User: The target is a DUF4296 domain-containing protein from Ignavibacteriota.

Target sequence: MKPARKISLVFILLFIFNFCSDKYEVEKNRLAHTYVDLLVVEDLYKDTDSLLNKRAKVFEKYSLTEELYDSAYKRMTFNIEEWDNFFELANTYLDSLKAIEKESEQKKR

Starting nanobody, numbered sequentially along the chain: QVQLQESGGGSVQAGGSLKLSCAASGRTFSKIDLGWFRQAPGQDREFVATIFTDGEANYADSVKGRFTISRDNAKNTGYLQMNSLKPEDTAVYYCAAWRMGHGPRFSELGYWGQGTQVTVSS

Structure prediction before any mutation:
Amino acid sequence: MKPARKISLVFILLFIFNFCSDKYEVEKNRLAHTYVDLLVVEDLYKDTDSLLNKRAKVFEKYSLTEELYDSAYKRMTFNIEEWDNFFELANTYLDSLKAIEKESEQKKR
Amino acid sequence: QVQLQESGGGSVQAGGSLKLSCAASGRTFSKIDLGWFRQAPGQDREFVATIFTDGEANYADSVKGRFTISRDNAKNTGYLQMNSLKPEDTAVYYCAAWRMGHGPRFSELGYWGQGTQVTVSS
């Protein structure tokens, strides 16, 4: 087993820079999609015994814990630009889900 | 769909207090996060406070310790208690709430009230 504590600072900075840029974009989009999926699950399974399990499946889908999600969601409210961008992403995703559902209903006839 | 109506604004001298109310429609109030934002003349709208469905609250640093956000789910109403008011707190205060399904794509926030004026004079 290797002790990786001596990784070069230059290598770490380059890695962190690229990783943070990609992760920031995915993390914000992932957060918004998690939010929408949770609202959908809450609406569909309200007052059922399945609700807790369906919520857990959403967190699993996005590789989040409920604690991490909740912290990230609450933290974004401090900055109105991030808050606004978050809801723009969430609304776009919700619209895509509605479009898919409408198309599926038309094909079923 | 949520409709919001603010009240409780007015004029006070520095050091005074005001309590804002935000009345929301619907039986789903317990499932909405609720926030207060403010806009002074010539400035962008800024965050003041949020209260989440679990009762946790967040505050802007500029109001922390002076303002208290709360909610009464039985009355479908949120509140912002503003103490030790300063002239720089002068602004139009907006209640906002967010829930899926009805915001335009380019909306800055989900649902907004019409705003209530708070004026703090020296």
């Amino acid at each position: 087993m290797k002790p990786a504590r001596k990784i070069s600072l230059v290598f770490i900075l380059l890695f962190i820079f690229n990783f943070c840029s990609d992760k920031y974009e995915v993390e914000k989009n992932r957060l918004a999609h998690t939010y929408v999926d949770l609202l959908v699950v809450e609406d569909l399974y309200k007052d059922t015994d399945s609700l807790l399990n369906k919520r857990a499946k959403v967190f699993e889908k996005y590789s989040l814990t409920e604690e991490l999600y909740d912290s990230a969601y609450k933290r974004m409210t401090f900055n109105i630009e991030e808050w606004d961008n978050f809801f723009e992403l969430a609304n776009t995703y919700l619209d895509s889900l509605k479009a898919i559902e409408k198309e599926s209903e038309q094909k079923k006839r | 769909q949520v409709q919001l109506q603010e009240s409780g604004g007015g004029s006070v001298q520095a050091g005074g207090s005001l309590k804002l109310s935000c009345a929301a429609s619907g039986r789903t109030f317990s499932k909405i996060d609720l926030g207060w934002f403010r806009q002074a003349p010539g400035q962008d709208r800024e965050f003041v406070a949020t209260i989440f469905t679990d009762g946790e609250a967040n505050y802007a640093d500029s109001v922390k310790g002076r303002f208290t956000i709360s909610r009464d789910n039985a009355k479908n109403t949120g509140y912002l208690q503003m103490n030790s008011l300063k002239p720089e707190d002068t602004a139009v205060y907006y209640c906002a709430a967010w829930r899926m399904g009805h915001g335009p794509r380019f909306s800055e926030l989900g649902y907004w009230g019409q705003g209530t004026q708070v004026t703090v004079s020296s």

Expert: All structures and binding outcomes here are computer predictions, not measurements.

User: What happens to the nanobody with p.Asp33Tyr, p.Tyr59Asn, p.Pro104Asn and p.Leu109Met together?

Expert: The mutant ranks far worse and is dropped. In the parent sequence, Asp33 in CDR1 hydrogen-bonds to target Tyr73, Tyr59 in CDR2 grazes target Phe78, and the two CDR3 residues make no stable contact. Losing the Asp33 bond may matter, but the mutant cannot be placed reliably on the target, so the cause stays open.

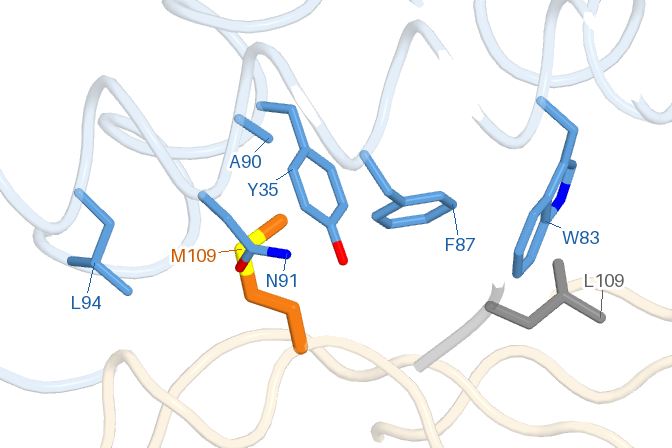
p.Leu109Met, overlaid on the parent's pose near target Phe87, Ala90, Asn91 and Leu94, with the old side chain gray, the new one orange and target residues blue. Here and below, any dashes link polar atoms that lie close in one sampled model; the text follows the consensus of the predictions, so the two can differ.

User: What about p.Gly110Val in CDR3?

Expert: Predicted affinity increases greatly, and this becomes the parent sequence. Glycine has no lasting contact, whereas valine rests against target Trp83 and Phe87, probably covering their rings with a well-fitting hydrophobic group. The pose also shifts: binder Asn58 gains a hydrogen bond to target Thr77 and the binder Phe106 backbone gains one to target Lys98, while binder Met100 draws away from target Leu39.

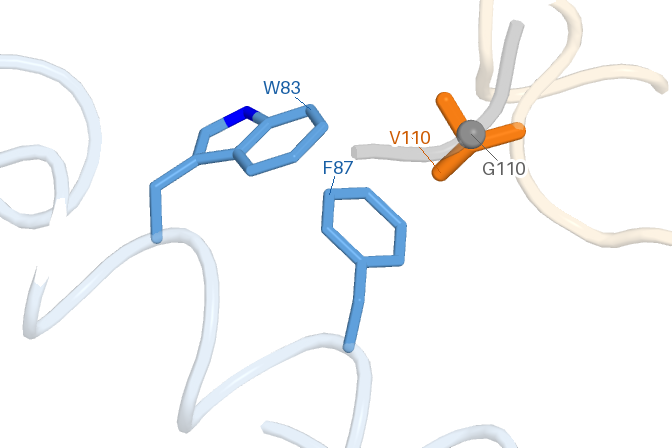
p.Gly110Val with target Trp83 and Phe87.

User: And p.Trp98Thr, in the same loop?

Expert: It is predicted to be very harmful, so Trp98 stays. Tryptophan hydrogen-bonds to target Tyr73 and lies against target Trp83 and Phe87. Threonine keeps only the Phe87 contact, apparently too small to span these aromatics. A new contact between binder Leu109 and target Tyr35 does not compensate.

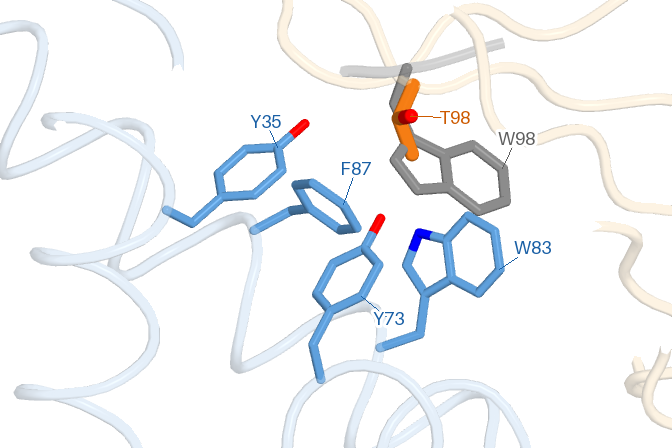
p.Trp98Thr with target Tyr73, Trp83 and Phe87.

User: How does p.Asp33Gln fare in CDR1?

Expert: It ranks worse, and Asp33 is retained. Both side chains touch and hydrogen-bond to target Tyr73, so the local contacts do not explain the drop. Binder Asn58 does lose its bond to target Thr77, which may mean the longer, neutral side chain disturbs the fit nearby.

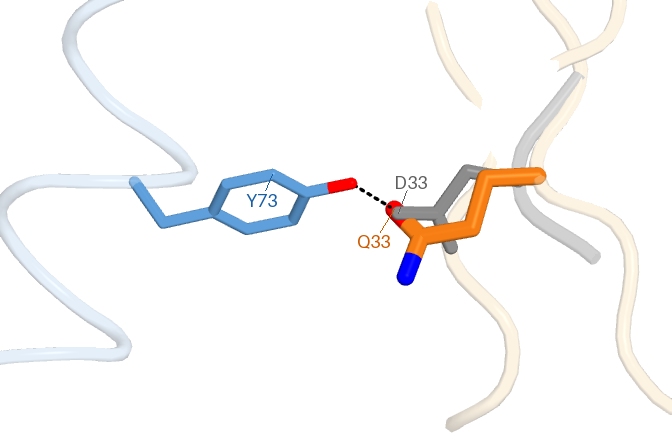
p.Asp33Gln with target Tyr73.

User: Suppose we combine p.Phe52Lys, p.Asn58Asp and p.Tyr59Phe in CDR2 with p.Gly103Ala in CDR3?

Expert: Predicted affinity decreases sharply, and the parent sequence stands. Phe52 covers target Tyr73, Lys74 and Thr77, while lysine finds no stable partner, perhaps repelled by Lys74. Asp58 forms a salt bridge with that target lysine but gives up the asparagine's hydrogen bonds and its contact with target Phe78. Binder positions 59 and 103 remain marginal, so the first two mutations are the likelier causes.

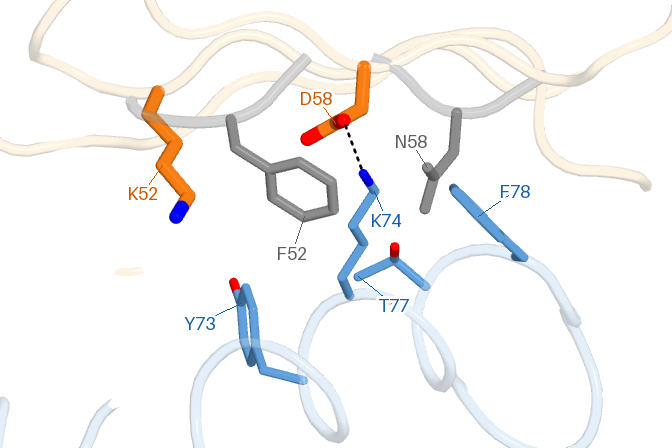
p.Asn58Asp and p.Phe52Lys with target Tyr73, Lys74, Thr77 and Phe78.

User: What do p.Arg99Pro, p.Met100Arg, p.His102Gly and p.Phe106Leu do in CDR3?

Expert: Together they are predicted to be helpful, and all enter the parent sequence. Pro99 keeps the backbone hydrogen bond to target Tyr35, leans on target Leu39 and removes a positive charge near target Arg55. Where methionine only brushed Leu39, Arg100 forms a salt bridge with target Asp70 and rests on target Tyr73. Gly102 stays peripheral, and Leu106 preserves the backbone bond to target Lys98. Better charge matching is a plausible reason, though no mutation is isolated.

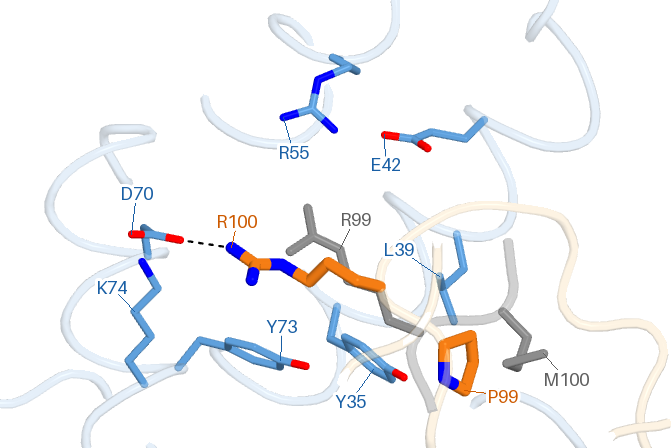
p.Arg99Pro and p.Met100Arg with target Tyr35, Leu39, Arg55, Asp70 and Tyr73.

User: How about p.Thr50Ala and p.Asn58Gln in CDR2, plus p.Gly102Leu and p.Leu109Tyr in CDR3?

Expert: This mutant ranks far worse and is set aside. Ala50 loses threonine's contact with target Thr77, and Gln58 loses the hydrogen bonds to Thr77 and the target Lys74 backbone. Leu109 by now nestles among target Phe87, Ala90, Asn91 and Leu94, but tyrosine has no firm contact there. These losses seem to outweigh the new packing of Leu102 against target Leu39, Val40 and Leu94.

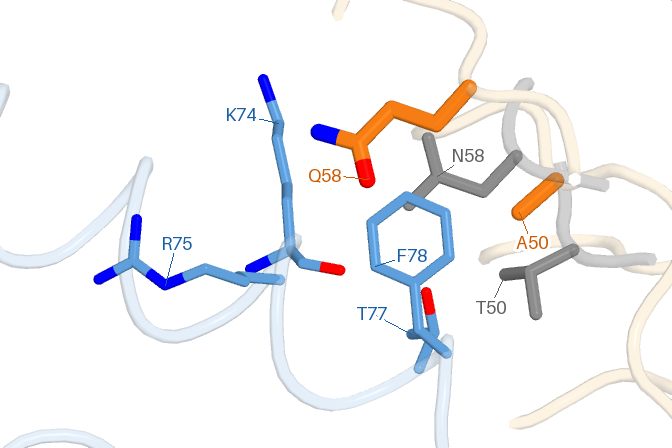
p.Asn58Gln and p.Thr50Ala with target Lys74, Thr77 and Phe78.

User: What is the effect of p.Glu56Asp in CDR2?

Expert: It is predicted to be harmless, with no real gain, so Glu56 remains. The shorter aspartate no longer lies along target Lys74 but keeps the salt bridge. Charge appears to matter more than length here.

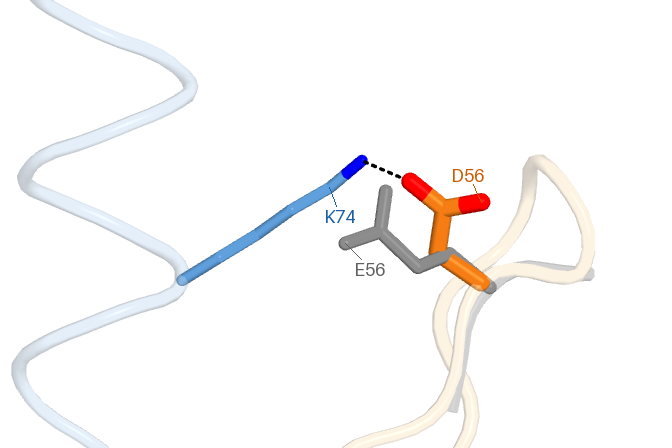
p.Glu56Asp with target Lys74.

User: And p.Asp33Ile, p.Asn58Glu and p.Leu106Ser, one in each CDR?

Expert: Predicted affinity decreases greatly, so none is kept. Ile33 touches target Tyr73 but cannot hydrogen-bond through its side chain. Glu58 retains the contact with target Phe78 while losing the bonds to target Lys74 and Thr77, and Ser106 lacks the backbone bond to target Lys98. Every site gives up hydrogen bonding, so the cost may be shared.

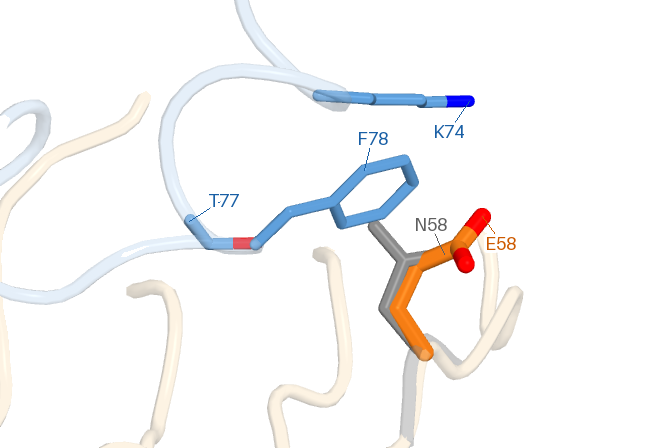
p.Asn58Glu with target Lys74, Thr77 and Phe78.

User: What comes of p.Glu56Gln in CDR2 with p.Gly102Ala, p.Arg105Tyr and p.Leu109Tyr in CDR3?

Expert: The combination ranks worse, leaving the parent sequence unchanged. Gln56 trades the salt bridge with target Lys74 for a hydrogen bond, Tyr105 loses arginine's salt bridge with target Asp43, and Ala102 stays marginal. This time Tyr109 does pack, reaching target Tyr35 and Leu39, but without leucine's contact with target Leu94 or backbone bond to target Asn91. The lost charge pairs and altered fit could both contribute.

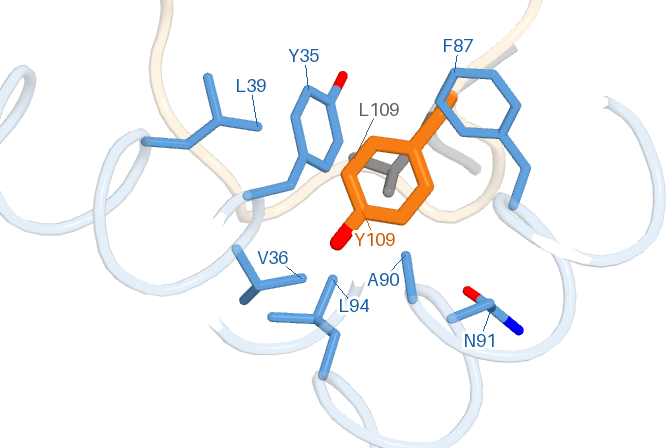
p.Leu109Tyr with target Tyr35, Leu39, Phe87, Ala90, Asn91 and Leu94.

User: What if CDR3 carries p.Pro99Tyr, p.Arg100Phe and p.Leu109Val?

Expert: The set is predicted to be highly harmful and is not adopted. Tyr99 loses the backbone bond to target Tyr35, Phe100 loses the salt bridge with target Asp70, and Val109 no longer settles against target Phe87 and Leu94. Binder Arg105 and Leu106 also lose their bonds, suggesting that much of the loop loosens.

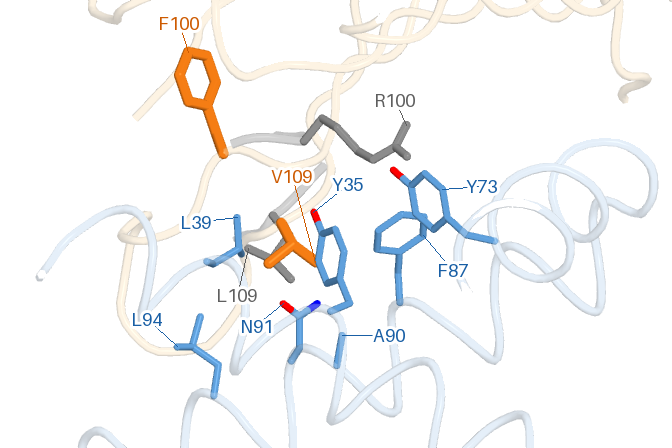
p.Leu109Val and p.Arg100Phe with target Tyr35, Tyr73, Phe87 and Leu94.

User: And p.Gly101Glu, p.Pro104Val and p.Glu108Lys, also in CDR3?

Expert: Predicted affinity increases, making this the new parent sequence. Val104 keeps proline's packing on target Leu39, Val40 and Leu94 and adds backbone hydrogen bonds to target Asp43 and Lys98. Unlike proline, valine has a backbone NH to donate, which may help. Glu101 rests against target Glu42, and Lys108, like the glutamate before it, only skims target Asn91. Binder Gly103 also gains a backbone bond to Asp43, while binder Arg105 loses its salt bridge there. The credit belongs to the group.

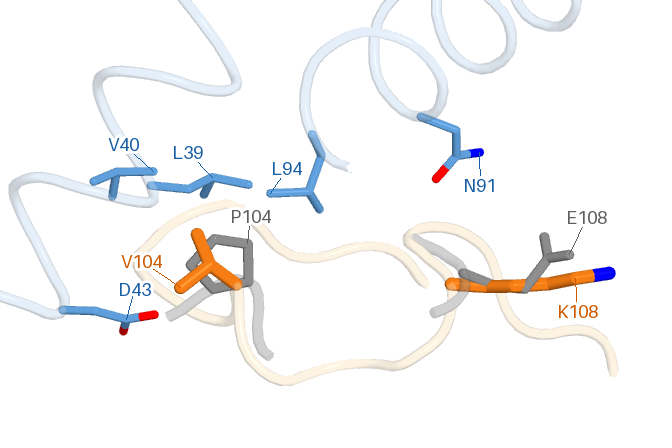
p.Pro104Val and p.Glu108Lys with target Leu39, Val40, Asp43, Asn91 and Leu94.

User: How do p.Glu56Phe and p.Tyr59Phe in CDR2 do alongside p.Glu101Pro and p.Gly102Asp in CDR3?

Expert: They rank far worse and are discarded. Phe56 touches target Lys74 without a salt bridge, and position 59 stays peripheral. Pro101 moves onto target Leu38 and Leu39, while Asp102 loses glycine's backbone bond to target Glu42, possibly through charge repulsion. Binder Val104 also loses its bond to target Asp43, so the loop tip probably sits less well.

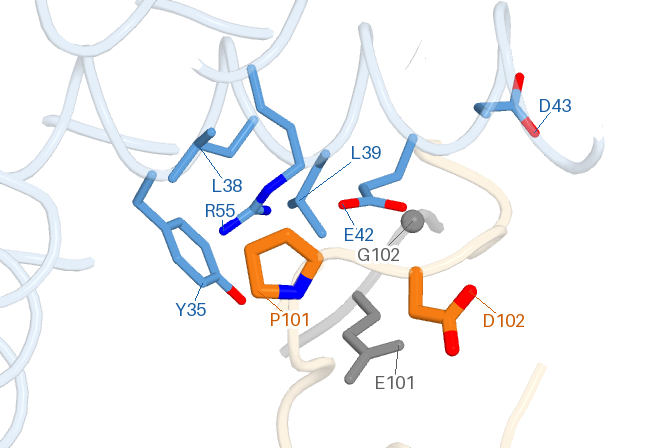
p.Glu101Pro and p.Gly102Asp with target Leu38, Leu39, Glu42 and Asp43.

User: What does p.Phe52Glu do on its own in CDR2?

Expert: Predicted affinity decreases, so Phe52 stays. The ring's packing on target Tyr73, Lys74 and Thr77 gives way to a glancing contact with Lys74, with no salt bridge. Binder Asp33 and Phe47 lose packing too. This site seems to need a broad nonpolar surface more than a charge.

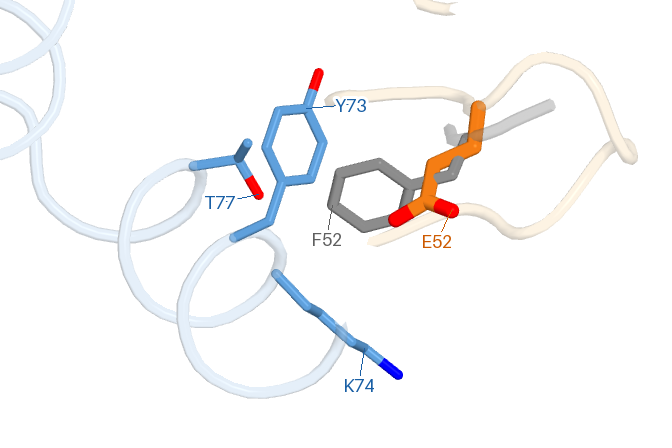
p.Phe52Glu with target Tyr73, Lys74 and Thr77.

User: What about p.Asn58Trp in CDR2 with p.Arg100Tyr, p.Lys108Leu and p.Leu109Arg in CDR3?

Expert: The mutant ranks worse and is not carried forward. Trp58 adds packing but loses the hydrogen bond to the target Lys74 backbone, and Tyr100 keeps target Tyr73 but loses the salt bridge with target Asp70. Arg109 hardly reaches target Phe87, while Leu108 takes over the hydrophobic patch and the backbone bond to target Asn91. That swap suggests the patch favors leucine, even if the loop must shift to supply it.

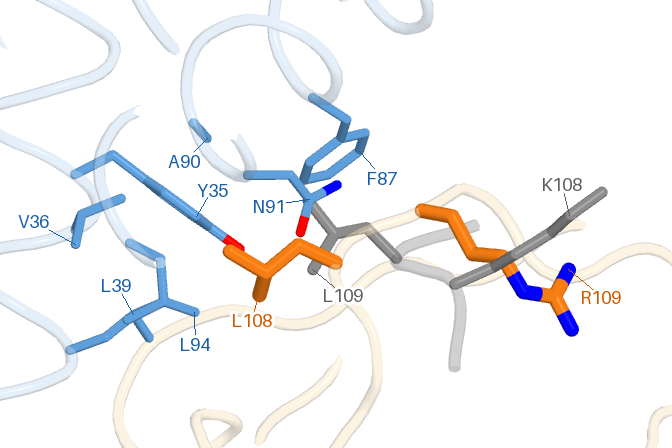
p.Lys108Leu and p.Leu109Arg near target Phe87, Ala90, Asn91 and Leu94, with the old binder overlaid on the new pose.

User: Does p.Tyr59Trp in CDR2 change anything?

Expert: Predicted affinity is essentially unchanged, and Tyr59 is kept. Either ring only brushes target Phe78, so the extra bulk apparently has nothing to engage.

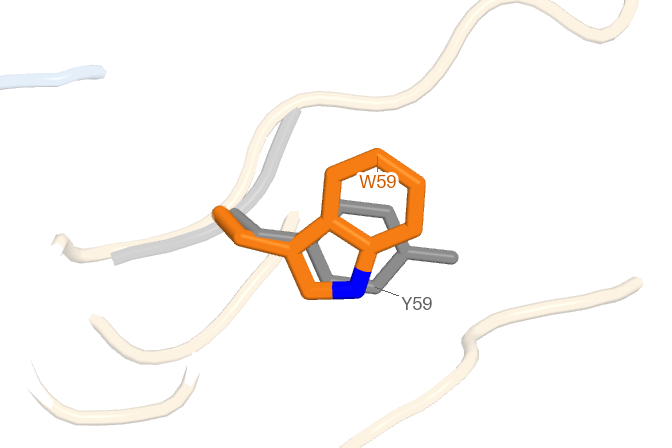
p.Tyr59Trp, with no target residue near enough to be drawn.

User: And p.Phe52Ala and p.Glu56Asp in CDR2 with p.Arg100Pro in CDR3?

Expert: These are predicted to be very harmful, so the parent sequence holds. Ala52 loses all of the ring's packing, and Pro100 touches target Tyr73 but cannot pair with target Asp70. Asp56 keeps its salt bridge with target Lys74 and made little difference alone, which points to the other two mutations.

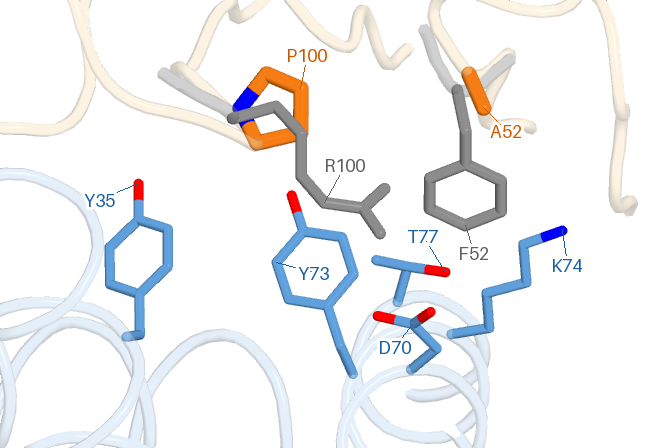
p.Arg100Pro and p.Phe52Ala with target Asp70, Tyr73, Lys74 and Thr77.

User: What happens with p.Phe52Asp in CDR2 plus p.Trp98Ile and p.Pro99Trp in CDR3?

Expert: The mutant ranks far worse and is dropped. No reliable pose emerges, so its contacts are unknown. It removes both Phe52 and Trp98, which flank target Tyr73 and whose separate replacements each lowered predicted affinity. It also puts a bulky ring where Pro99 meets target Tyr35 and Leu39.

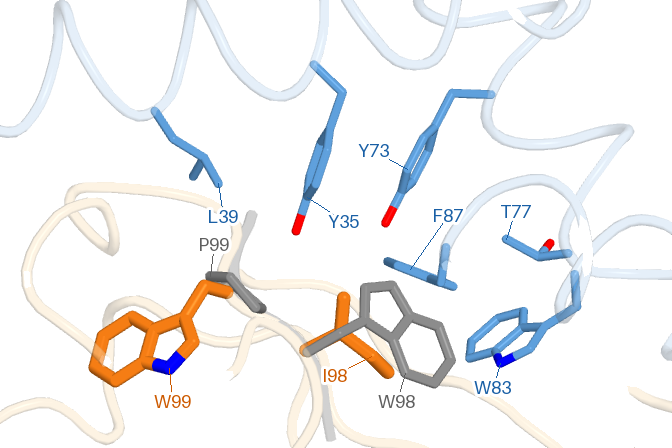
p.Trp98Ile and p.Pro99Trp with target Tyr35, Leu39, Tyr73, Trp83 and Phe87.

User: Which design is best overall, and what does this target want?

Expert: The best design ranks far better than the start and has a confidently predicted interface. It carries p.Arg99Pro, p.Met100Arg, p.Gly101Glu, p.His102Gly, p.Pro104Val, p.Phe106Leu, p.Glu108Lys and p.Gly110Val, all in CDR3.

Its sequence: QVQLQESGGGSVQAGGSLKLSCAASGRTFSKIDLGWFRQAPGQDREFVATIFTDGEANYADSVKGRFTISRDNAKNTGYLQMNSLKPEDTAVYYCAAWPREGGVRLSKLVYWGQGTQVTVSS

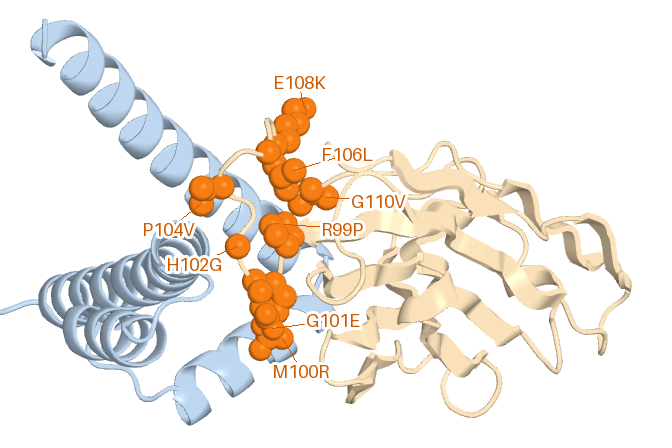
The final complex, with the target pale blue, the binder pale orange and side chains that differ from the start as orange spheres.

The predictions favor hydrophobic cover for the target's helices. The clearest evidence, from single mutations, is for binder Val110 and Trp98 against target Trp83 and Phe87, and binder Phe52 over target Tyr73, Lys74 and Thr77. Binder Leu109 and Val104 extend the cover toward target Leu94, and framework Phe37, Phe47 and Trp112 add packing from target Thr77 to Trp83.

Around this core, they favor matched polar groups: binder Asp33 for target Tyr73, Asn58 for the target Lys74 backbone, acids at binder positions 54 and 56 for that lysine's charge, and Arg100 for target Asp70. They also favor a CDR3 whose backbone can bond to target Tyr35, Glu42, Asp43, Asn91 and Lys98, though support for these features comes mostly from combined mutations.

The changes to avoid are shrinking Trp98, putting a charged or tiny residue at binder position 52, and trading hydrogen bonds or salt bridges for bulk alone. Every mutant replacing Asn58, Arg100 or Leu109 also ranks worse, although always with other mutations present.